# Fitting a nanobody around a phenylalanine on an HPt domain protein

A phenylalanine juts from a helix of our target, an HPt domain-containing protein from Candidatus Brocadiaceae, and several side chains of the starting nanobody gather around its ring. Every structure and binding outcome here is computed, not measured.

Target: MEDNMNFIDDVEIVKEFLVESNDHLDDVESKILELEKNSKDVDLVNAIFRPIHSIKGSVGFLGLKDIGKVSHELETLLDEARKFKIKITPEIIEVLYEGVDILKKTERNYSKQDR

Starting binder: EVQLAESGGGLVEPGGSLRLSCAASGRTDSIRLVGWGRQAPGKQRELVATINTKGKTSYVDSVKGRFTISRDNAKNTVYLQMNSLKPEDTAVYYCNALHRDPEGFSDASWGQGTQVTVSS

Folding the sequences together gives this model.
């Protein structure tokens, strides 16, 4: 965590975001499982993309830089998949699961910093 | 769906004052937090001040006592009053907003920025 990162003093807004984000990530995990079974379903890719895009956009405002990096990487991958620039392979599925797991762990660390 | 327009930047001498304005349009009822960030040359963007829908304000330590964020709900406008300006306050100042879409996703909007220059 960078020393010059300013944490927003409005703890309630950050808490609301973290709860919202974690709930969306649980849904994302379920959709990744469906995508594994239906790898050509672009609607599933879009359904996974949207919550990741929301997280990435919001963390820039909230100053949650660690979450921003991981969400940006996932967003880029999903954007390429929904535009048919890459195929959803077992390797891509594994990357999606790992990324979501990292996001959830990172969000739990921010929750522990609550005062 | 939320658009932000900043104004009020300019050149000012040390010790002077400026008031920045941020006019919001679009789905303004969905806005949950409005703030000001700034980016100095060669530096990362940093948050400066925020105001929530209940009027609670927050500031970074470097501007406390000098800057005041306020809002005029009738005009959908948020202000940053900057007093006792210092050369280190020189930056492009950006308005930003955290809002919520109808499906419950959070989203952020940023303005184009307005230049503030503090120099002799």
């Amino acid at each position: 965590m960078e020393d010059n990162m300013n944490f927003i003093d409005d703890v309630e807004i950050v808490k609301e975001f973290l709860v919202e984000s974690n709930d969306h990530l649980d849904d994302v995990e379920s959709k990744i499982l469906e995508l594994e079974k239906n790898s050509k379903d672009v609607d599933l890719v879009n359904a996974i993309f949207r919550p990741i895009h929301s997280i990435k956009g919001s963390v820039g405002f909230l100053g949650l830089k660690d979450i921003g990096k991981v969400s940006h990487e996932l967003e880029t991958l999903l954007d390429e998949a929904r535009k048919f620039k890459i195929k959803i392979t077992p390797e891509i599925i594994e990357v999606l699961y790992e990324g979501v797991d990292i996001l959830k762990k990172t969000e739990r660390n921010y929750s522990k910093q609550d005062r | 769906e939320v658009q932000l327009a900043e104004s009020g930047g300019g050149l000012v001498e040390p010790g002077g004052s400026l008031r920045l304005s941020c006019a919001a349009s679009g789905r303004t009822d969905s806005i949950r937090l409005v703030g000001w960030g700034r980016q100095a040359p060669g530096k990362q963007r940093e948050l400066v001040a925020t105001i929530n829908t209940k009027g609670k304000t927050s500031y970074v330590d470097s501007v406390k006592g000098r800057f005041t964020i306020s809002r005029d709900n009738a005009k959908n406008t948020v202000y940053l009053q900057m007093n006792s300006l210092k050369p280190e306050d020189t930056a492009v100042y950006y308005c930003n907003a955290l809002h919520r879409d109808p499906e419950g996703f959070s989203d952020a909007s940023w303005g184009q920025g307005t230049q503030v220059t503090v120099s002799s």

Numbering runs sequentially along each chain, not by an antibody scheme. Each candidate modifies the best design so far.

## G104R

Binder Gly104, in CDR3, grazes target Glu20 and His24. Is arginine harmful or helpful?

Result: Harmful, the prediction suggests. No reliable pose emerges; perhaps the loop needs glycine's flexibility.

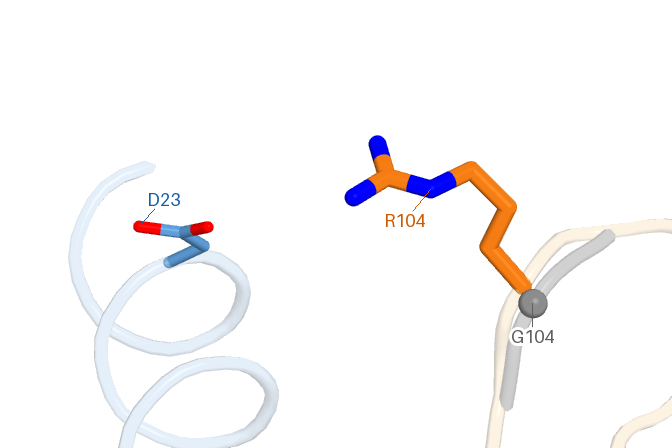
G104R near target Asp23, with the old side chain gray, the new orange and target residues blue. Only one of the repeated predictions is pictured each time, with dashes for its possible hydrogen bonds; a bond that most other predictions lack is treated as absent in the text.

## S106W

Binder Ser106, in CDR3, hydrogen-bonds to target Glu20 and Ser54. Is this candidate predicted to bind more strongly?

Result: Yes, and the change is kept. Tryptophan retains bonds to both and covers target Ile13, Glu16 and Phe17, probably burying surface that serine cannot reach.

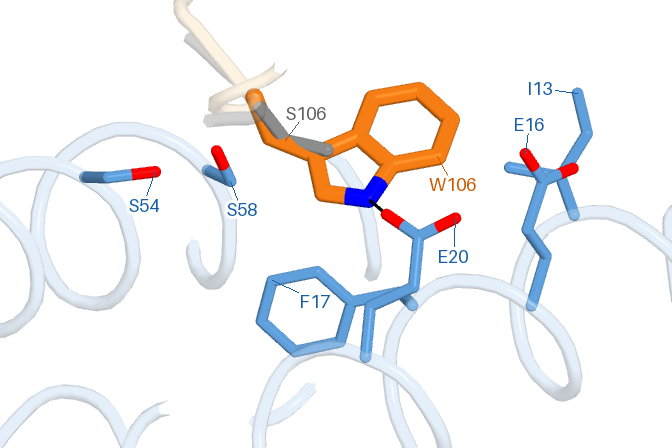
S106W with target Ile13, Glu16, Phe17 and Glu20.

## L33D/Y59H/L98P

Binder Leu33 and Leu98 flank target Phe61, while binder Tyr59 grazes target Phe7. What happens to predicted affinity?

Result: It falls, with no dependable pose. Charge and proline may both be poor replacements for greasy packing.

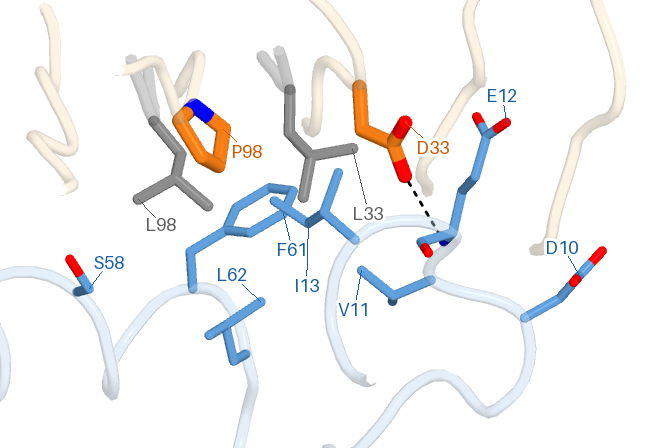
L33D/L98P with target Ile13, Phe61 and Leu62.

## G35S/A97D/F105H

Binder Gly35 and Ala97 skim target Phe61; binder Phe105 rests against target His24, Arg50, Pro51 and Ser54. Would binding stay the same?

Result: No, it is predicted to drop sharply. The pose is uncertain, but added polarity at both patches is a plausible cause.

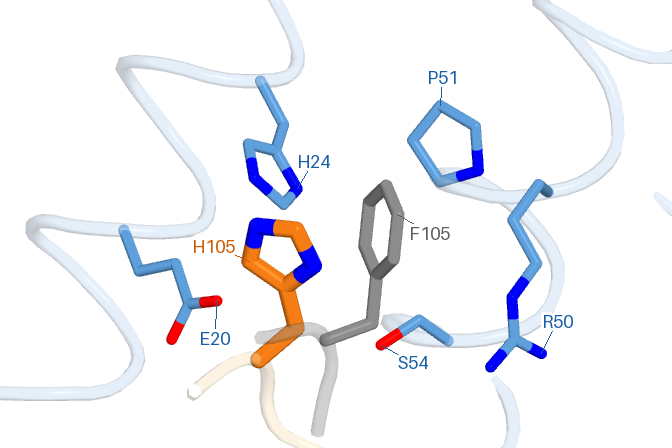
F105H with target His24, Arg50, Pro51 and Ser54.

## N52S/R100K/A108L

Binder Asn52 hydrogen-bonds to target Asp10, Arg100 pairs with target Glu16 and Glu20, and Ala108 brushes target Gly57. How does this candidate compare with the best design so far?

Result: It is predicted to bind better, and all three changes carry forward. The polar links survive, and binder Leu108 reaches target Phe61. That packing may help, though no change is tested alone.

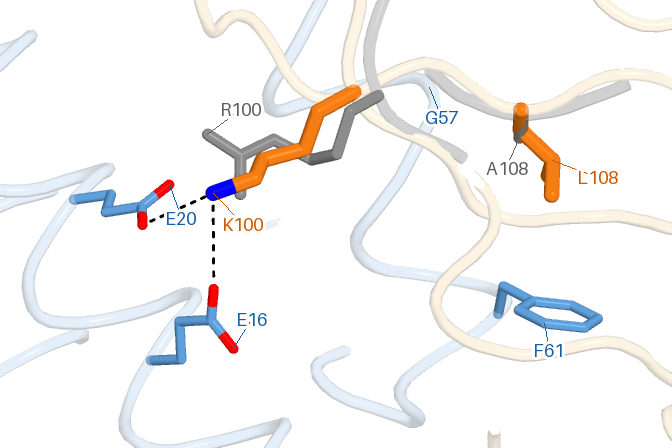
R100K/A108L with target Glu16, Glu20, Gly57 and Phe61.

## G35R/S58T/F105Y

Binder Gly35 skims target Phe61, binder Ser58 bonds to the backbone of target Phe7 and Asp9, and binder Phe105 lies against target Pro51. Are these changes harmful or helpful?

Result: Harmful, by prediction. Tyrosine keeps the ring's contacts and arginine meets target Phe61, but the pose shifts and threonine finds no lasting partner. Arginine's bulk may displace the binder.

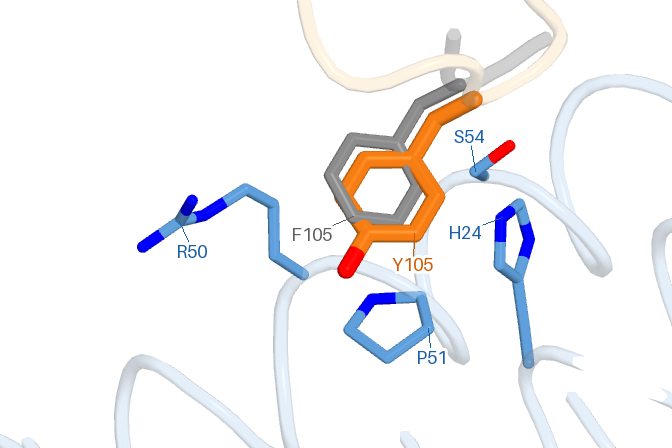
F105Y with target His24, Arg50, Pro51 and Ser54.

## F105V/W106F/L108F

These CDR3 residues cover target Pro51, Ile13 and Phe61, respectively. Is stronger binding predicted?

Result: No, far weaker. All three contacts disappear, along with the hydrogen bond to target Glu20 and salt bridges to target Arg50. The smaller side chains at 105 and 106 probably underfill the site.

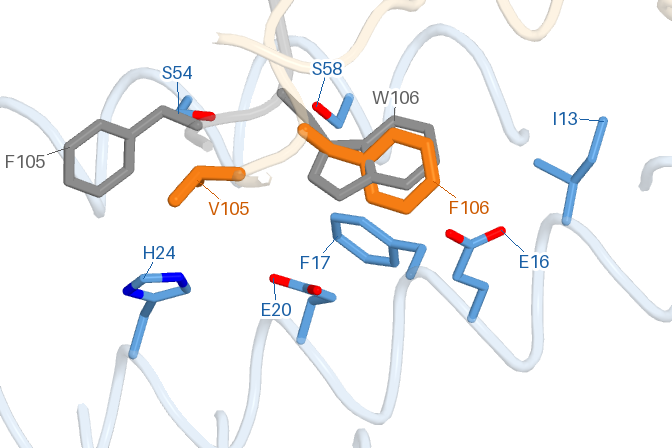
F105V/W106F with target Ile13, Phe17, Glu20 and His24.

## T50I/E103D/F105W

Binder Thr50 touches target Phe7, Ile8 and Phe61, while binder Glu103 and Phe105 engage target Arg50. How does predicted affinity respond?

Result: It falls. Isoleucine trades target Phe7 for Met5, and both CDR3 positions lose target Arg50. Aspartate may be too short, or tryptophan too broad.

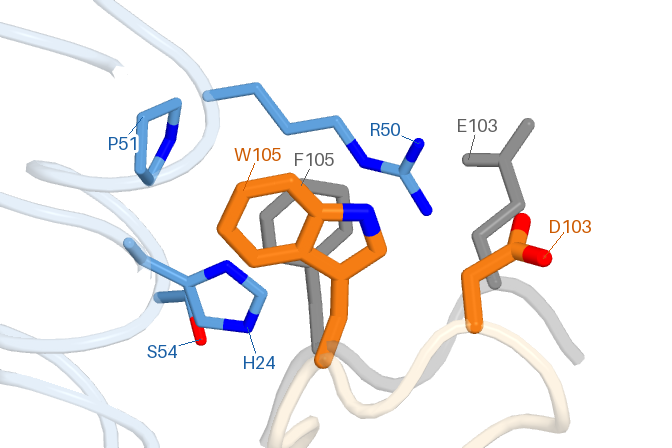
E103D/F105W with target His24, Arg50 and Pro51.

## R32Y/S52A/D107G

Binder Arg32 forms a salt bridge with target Glu16, Ser52 bonds to target Asp10, and Asp107 grazes target Ser58. Would binding hold?

Result: No, it is expected to decrease. Tyrosine still bonds to target Glu16 but lacks charge, alanine cannot replace serine's hydrogen bond, and glycine stays marginal. Either polar loss could matter on this acidic surface.

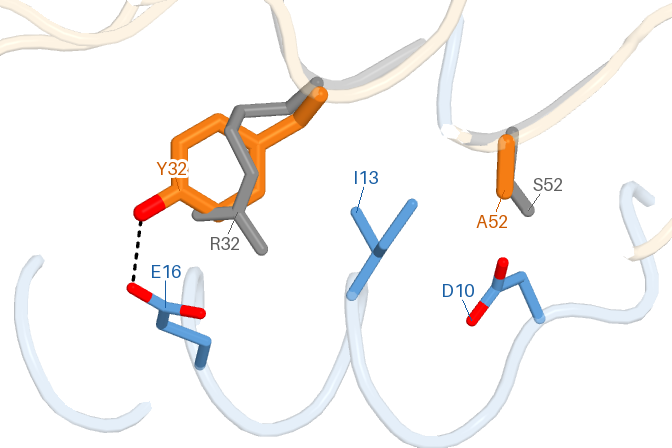
R32Y/S52A with target Asp10, Ile13 and Glu16.

## S58N

Binder Ser58, in CDR2, holds the backbone of target Phe7 and Asp9. How does asparagine compare?

Result: Predicted binding is comparable, and serine stays. Asparagine only brushes the target's loop, suggesting those bonds are dispensable.

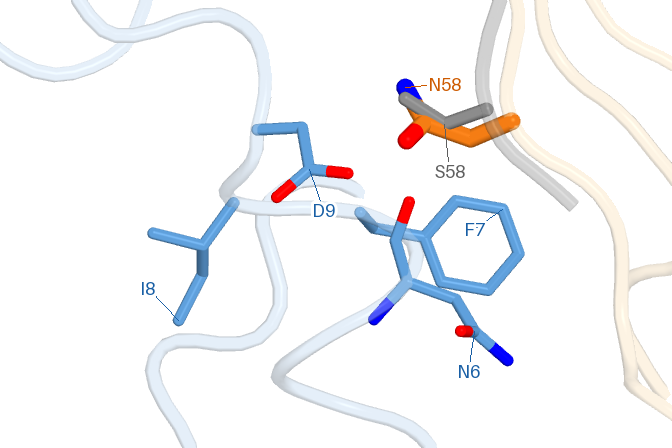
S58N with target Asn6, Phe7 and Asp9.

## R32Y/K56S/S58N

Binder Arg32 pairs with target Glu16, Lys56 lies against target Asp9 and Asp10, and binder Ser58 holds the same loop. Is this combination harmful or helpful?

Result: Harmful, as modelled. Tyrosine bonds to target Glu16 and asparagine touches target Phe7, but binder Ser56 disengages. Since S58N alone looks neutral, losing two positive charges is a likely cause.

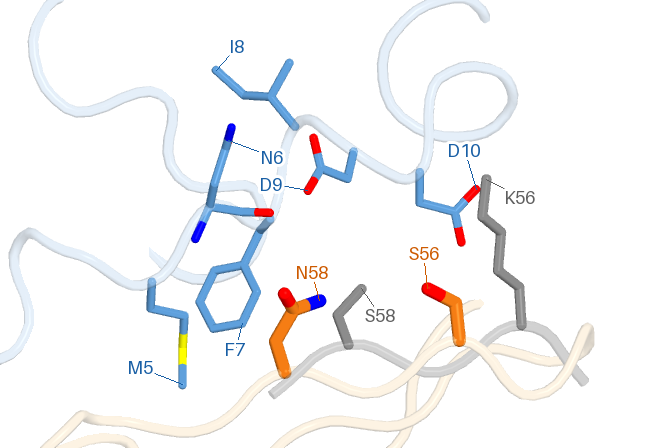
K56S/S58N with target Phe7, Asp9 and Asp10.

## G35F/K54Y/W106N

Binder Gly35 borders target Phe61, Lys54 pairs with target Glu12, and Trp106 covers target Ile13 and Phe17. Is tighter binding predicted?

Result: No, much weaker, without a convincing pose. Crowding, lost charge or the missing tryptophan could each contribute.

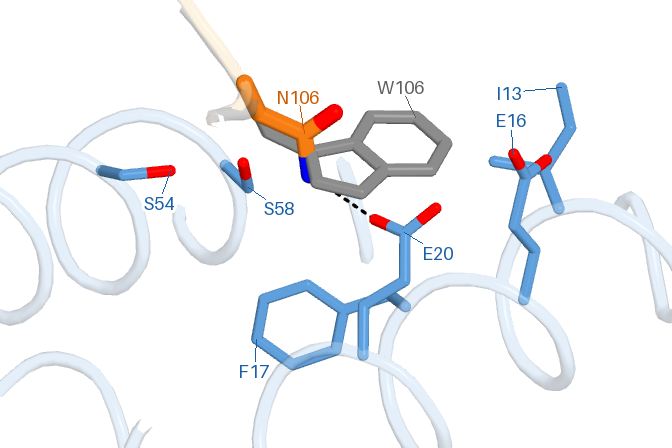
W106N with target Ile13, Phe17 and Glu20.

## N96F

Binder Asn96, at the base of CDR3, touches target Phe61. What does an added ring do to predicted affinity?

Result: It falls. The new ring and binder Trp110 contact target Phe61, but binder Leu33 loses it, suggesting competition for limited room.

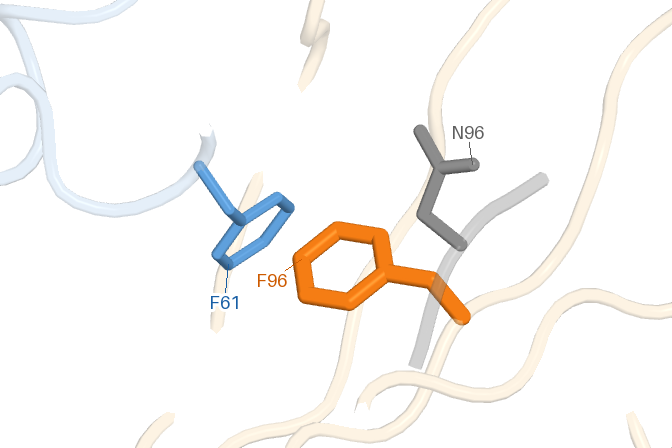
N96F with target Phe61.

## S52N/S58N/W106L

Binder Ser52 and Ser58 bond to the target's N-terminal loop, and binder Trp106 to target Glu20. Would binding remain the same?

Result: No, a large decrease is predicted, and the pose is unresolved. Leucine, lacking tryptophan's broad face and ring NH, is the likeliest cause.

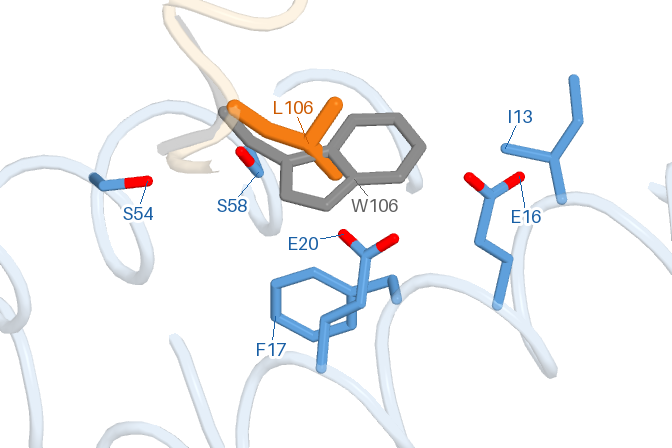
W106L with target Ile13, Phe17 and Glu20.

## S58N/D107P/L108A

Binder Ser58 holds target Phe7 and Asp9, binder Asp107 grazes target Ser58, and Leu108 meets target Phe61. How does this candidate compare with the best design so far?

Result: It is predicted to bind better and is kept. Binder Asn58 now touches target Met5 and bonds to target Asn6's backbone, while alanine still reaches target Phe61. Proline makes no lasting contact but may stiffen CDR3 usefully.

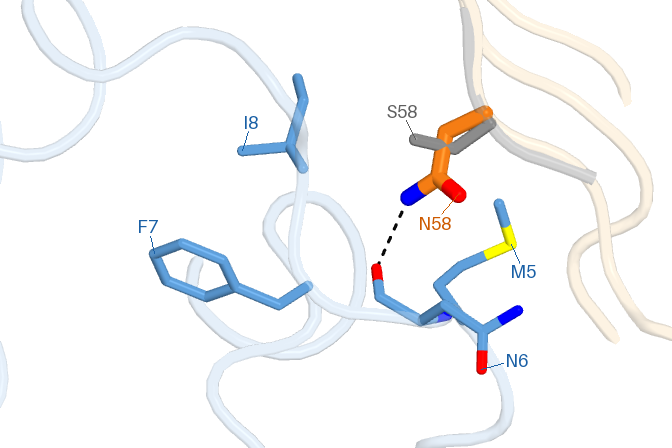
S58N with target Met5, Asn6 and Phe7, the old binder overlaid on the new pose.

## S52N/K56L/A108P

Binder Ser52 and Lys56 engage target Asp10, and binder Ala108 touches target Phe61. Are these changes harmful or helpful?

Result: Very harmful, by prediction. Asparagine keeps the hydrogen bond, but leucine disengages, proline moves to target Gly57, and binder Asn58 loses target Met5 and Asn6. Lost charge or consecutive prolines may be responsible.

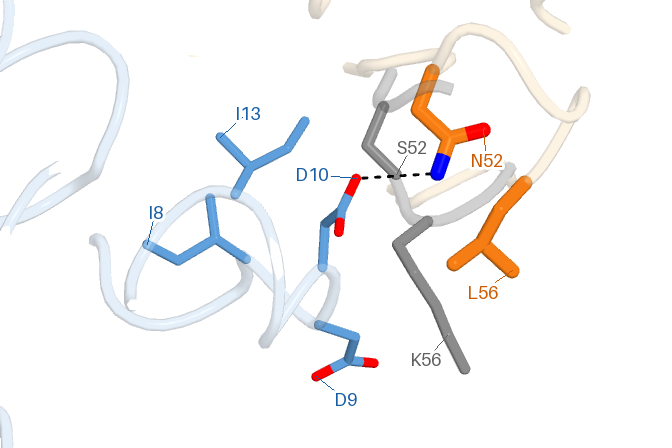
S52N/K56L with target Asp9 and Asp10.

## S52N/D101Q/F105G

Binder Ser52 bonds to target Asp10, Asp101 has no steady partner, and Phe105 sits against target His24 and Pro51. Where does predicted affinity go?

Result: It falls steeply, with no trustworthy pose. Removing the aromatic ring is the most plausible explanation.

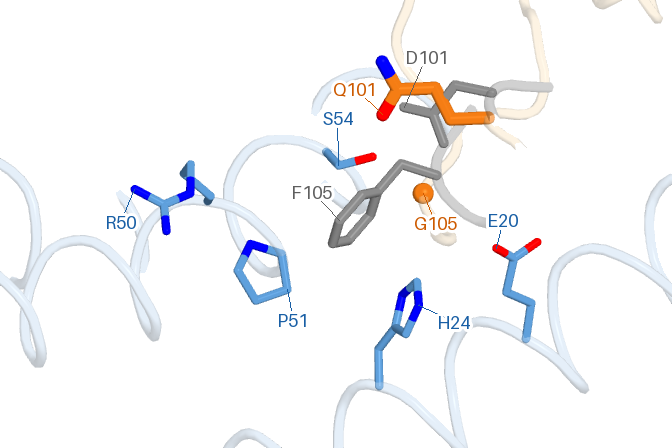
D101Q/F105G with target His24, Arg50 and Pro51.

## The resulting design: N52S/S58N/R100K/S106W/D107P

The best design overall comes from the S58N/D107P/L108A candidate, which restores the original Ala108. It is predicted to bind far better than the start, with moderate confidence in its interface.

Final binder: EVQLAESGGGLVEPGGSLRLSCAASGRTDSIRLVGWGRQAPGKQRELVATISTKGKTNYVDSVKGRFTISRDNAKNTVYLQMNSLKPEDTAVYYCNALHKDPEGFWPASWGQGTQVTVSS

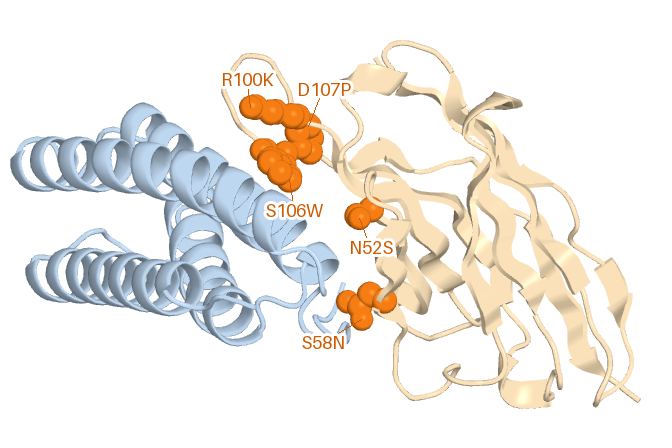
The final complex, target pale blue and binder pale orange, with changed side chains as orange spheres.

## What this target wants

The predictions favor two aromatic anchors in the binder's CDR3: Phe105 against target His24, Arg50 and Pro51, and Trp106 across target Ile13 and Phe17, bonding to target Glu20. Every candidate replacing either fares worse, though always alongside other changes.

Around target Phe61, they favor binder Leu33, Leu98 and a compact Asn96. The target's acidic stretch from Asp9 to Glu20 suits positive binder residues at 32, 54, 56 and 100, plus a small hydrogen-bonding side chain at 52. Binder Glu103 supplies the opposite charge for target Arg50.

They argue against arginine at binder position 104, bulk at 35 or 96, acidic residues beside target Phe61, and removing the positive charges that face the acidic stretch.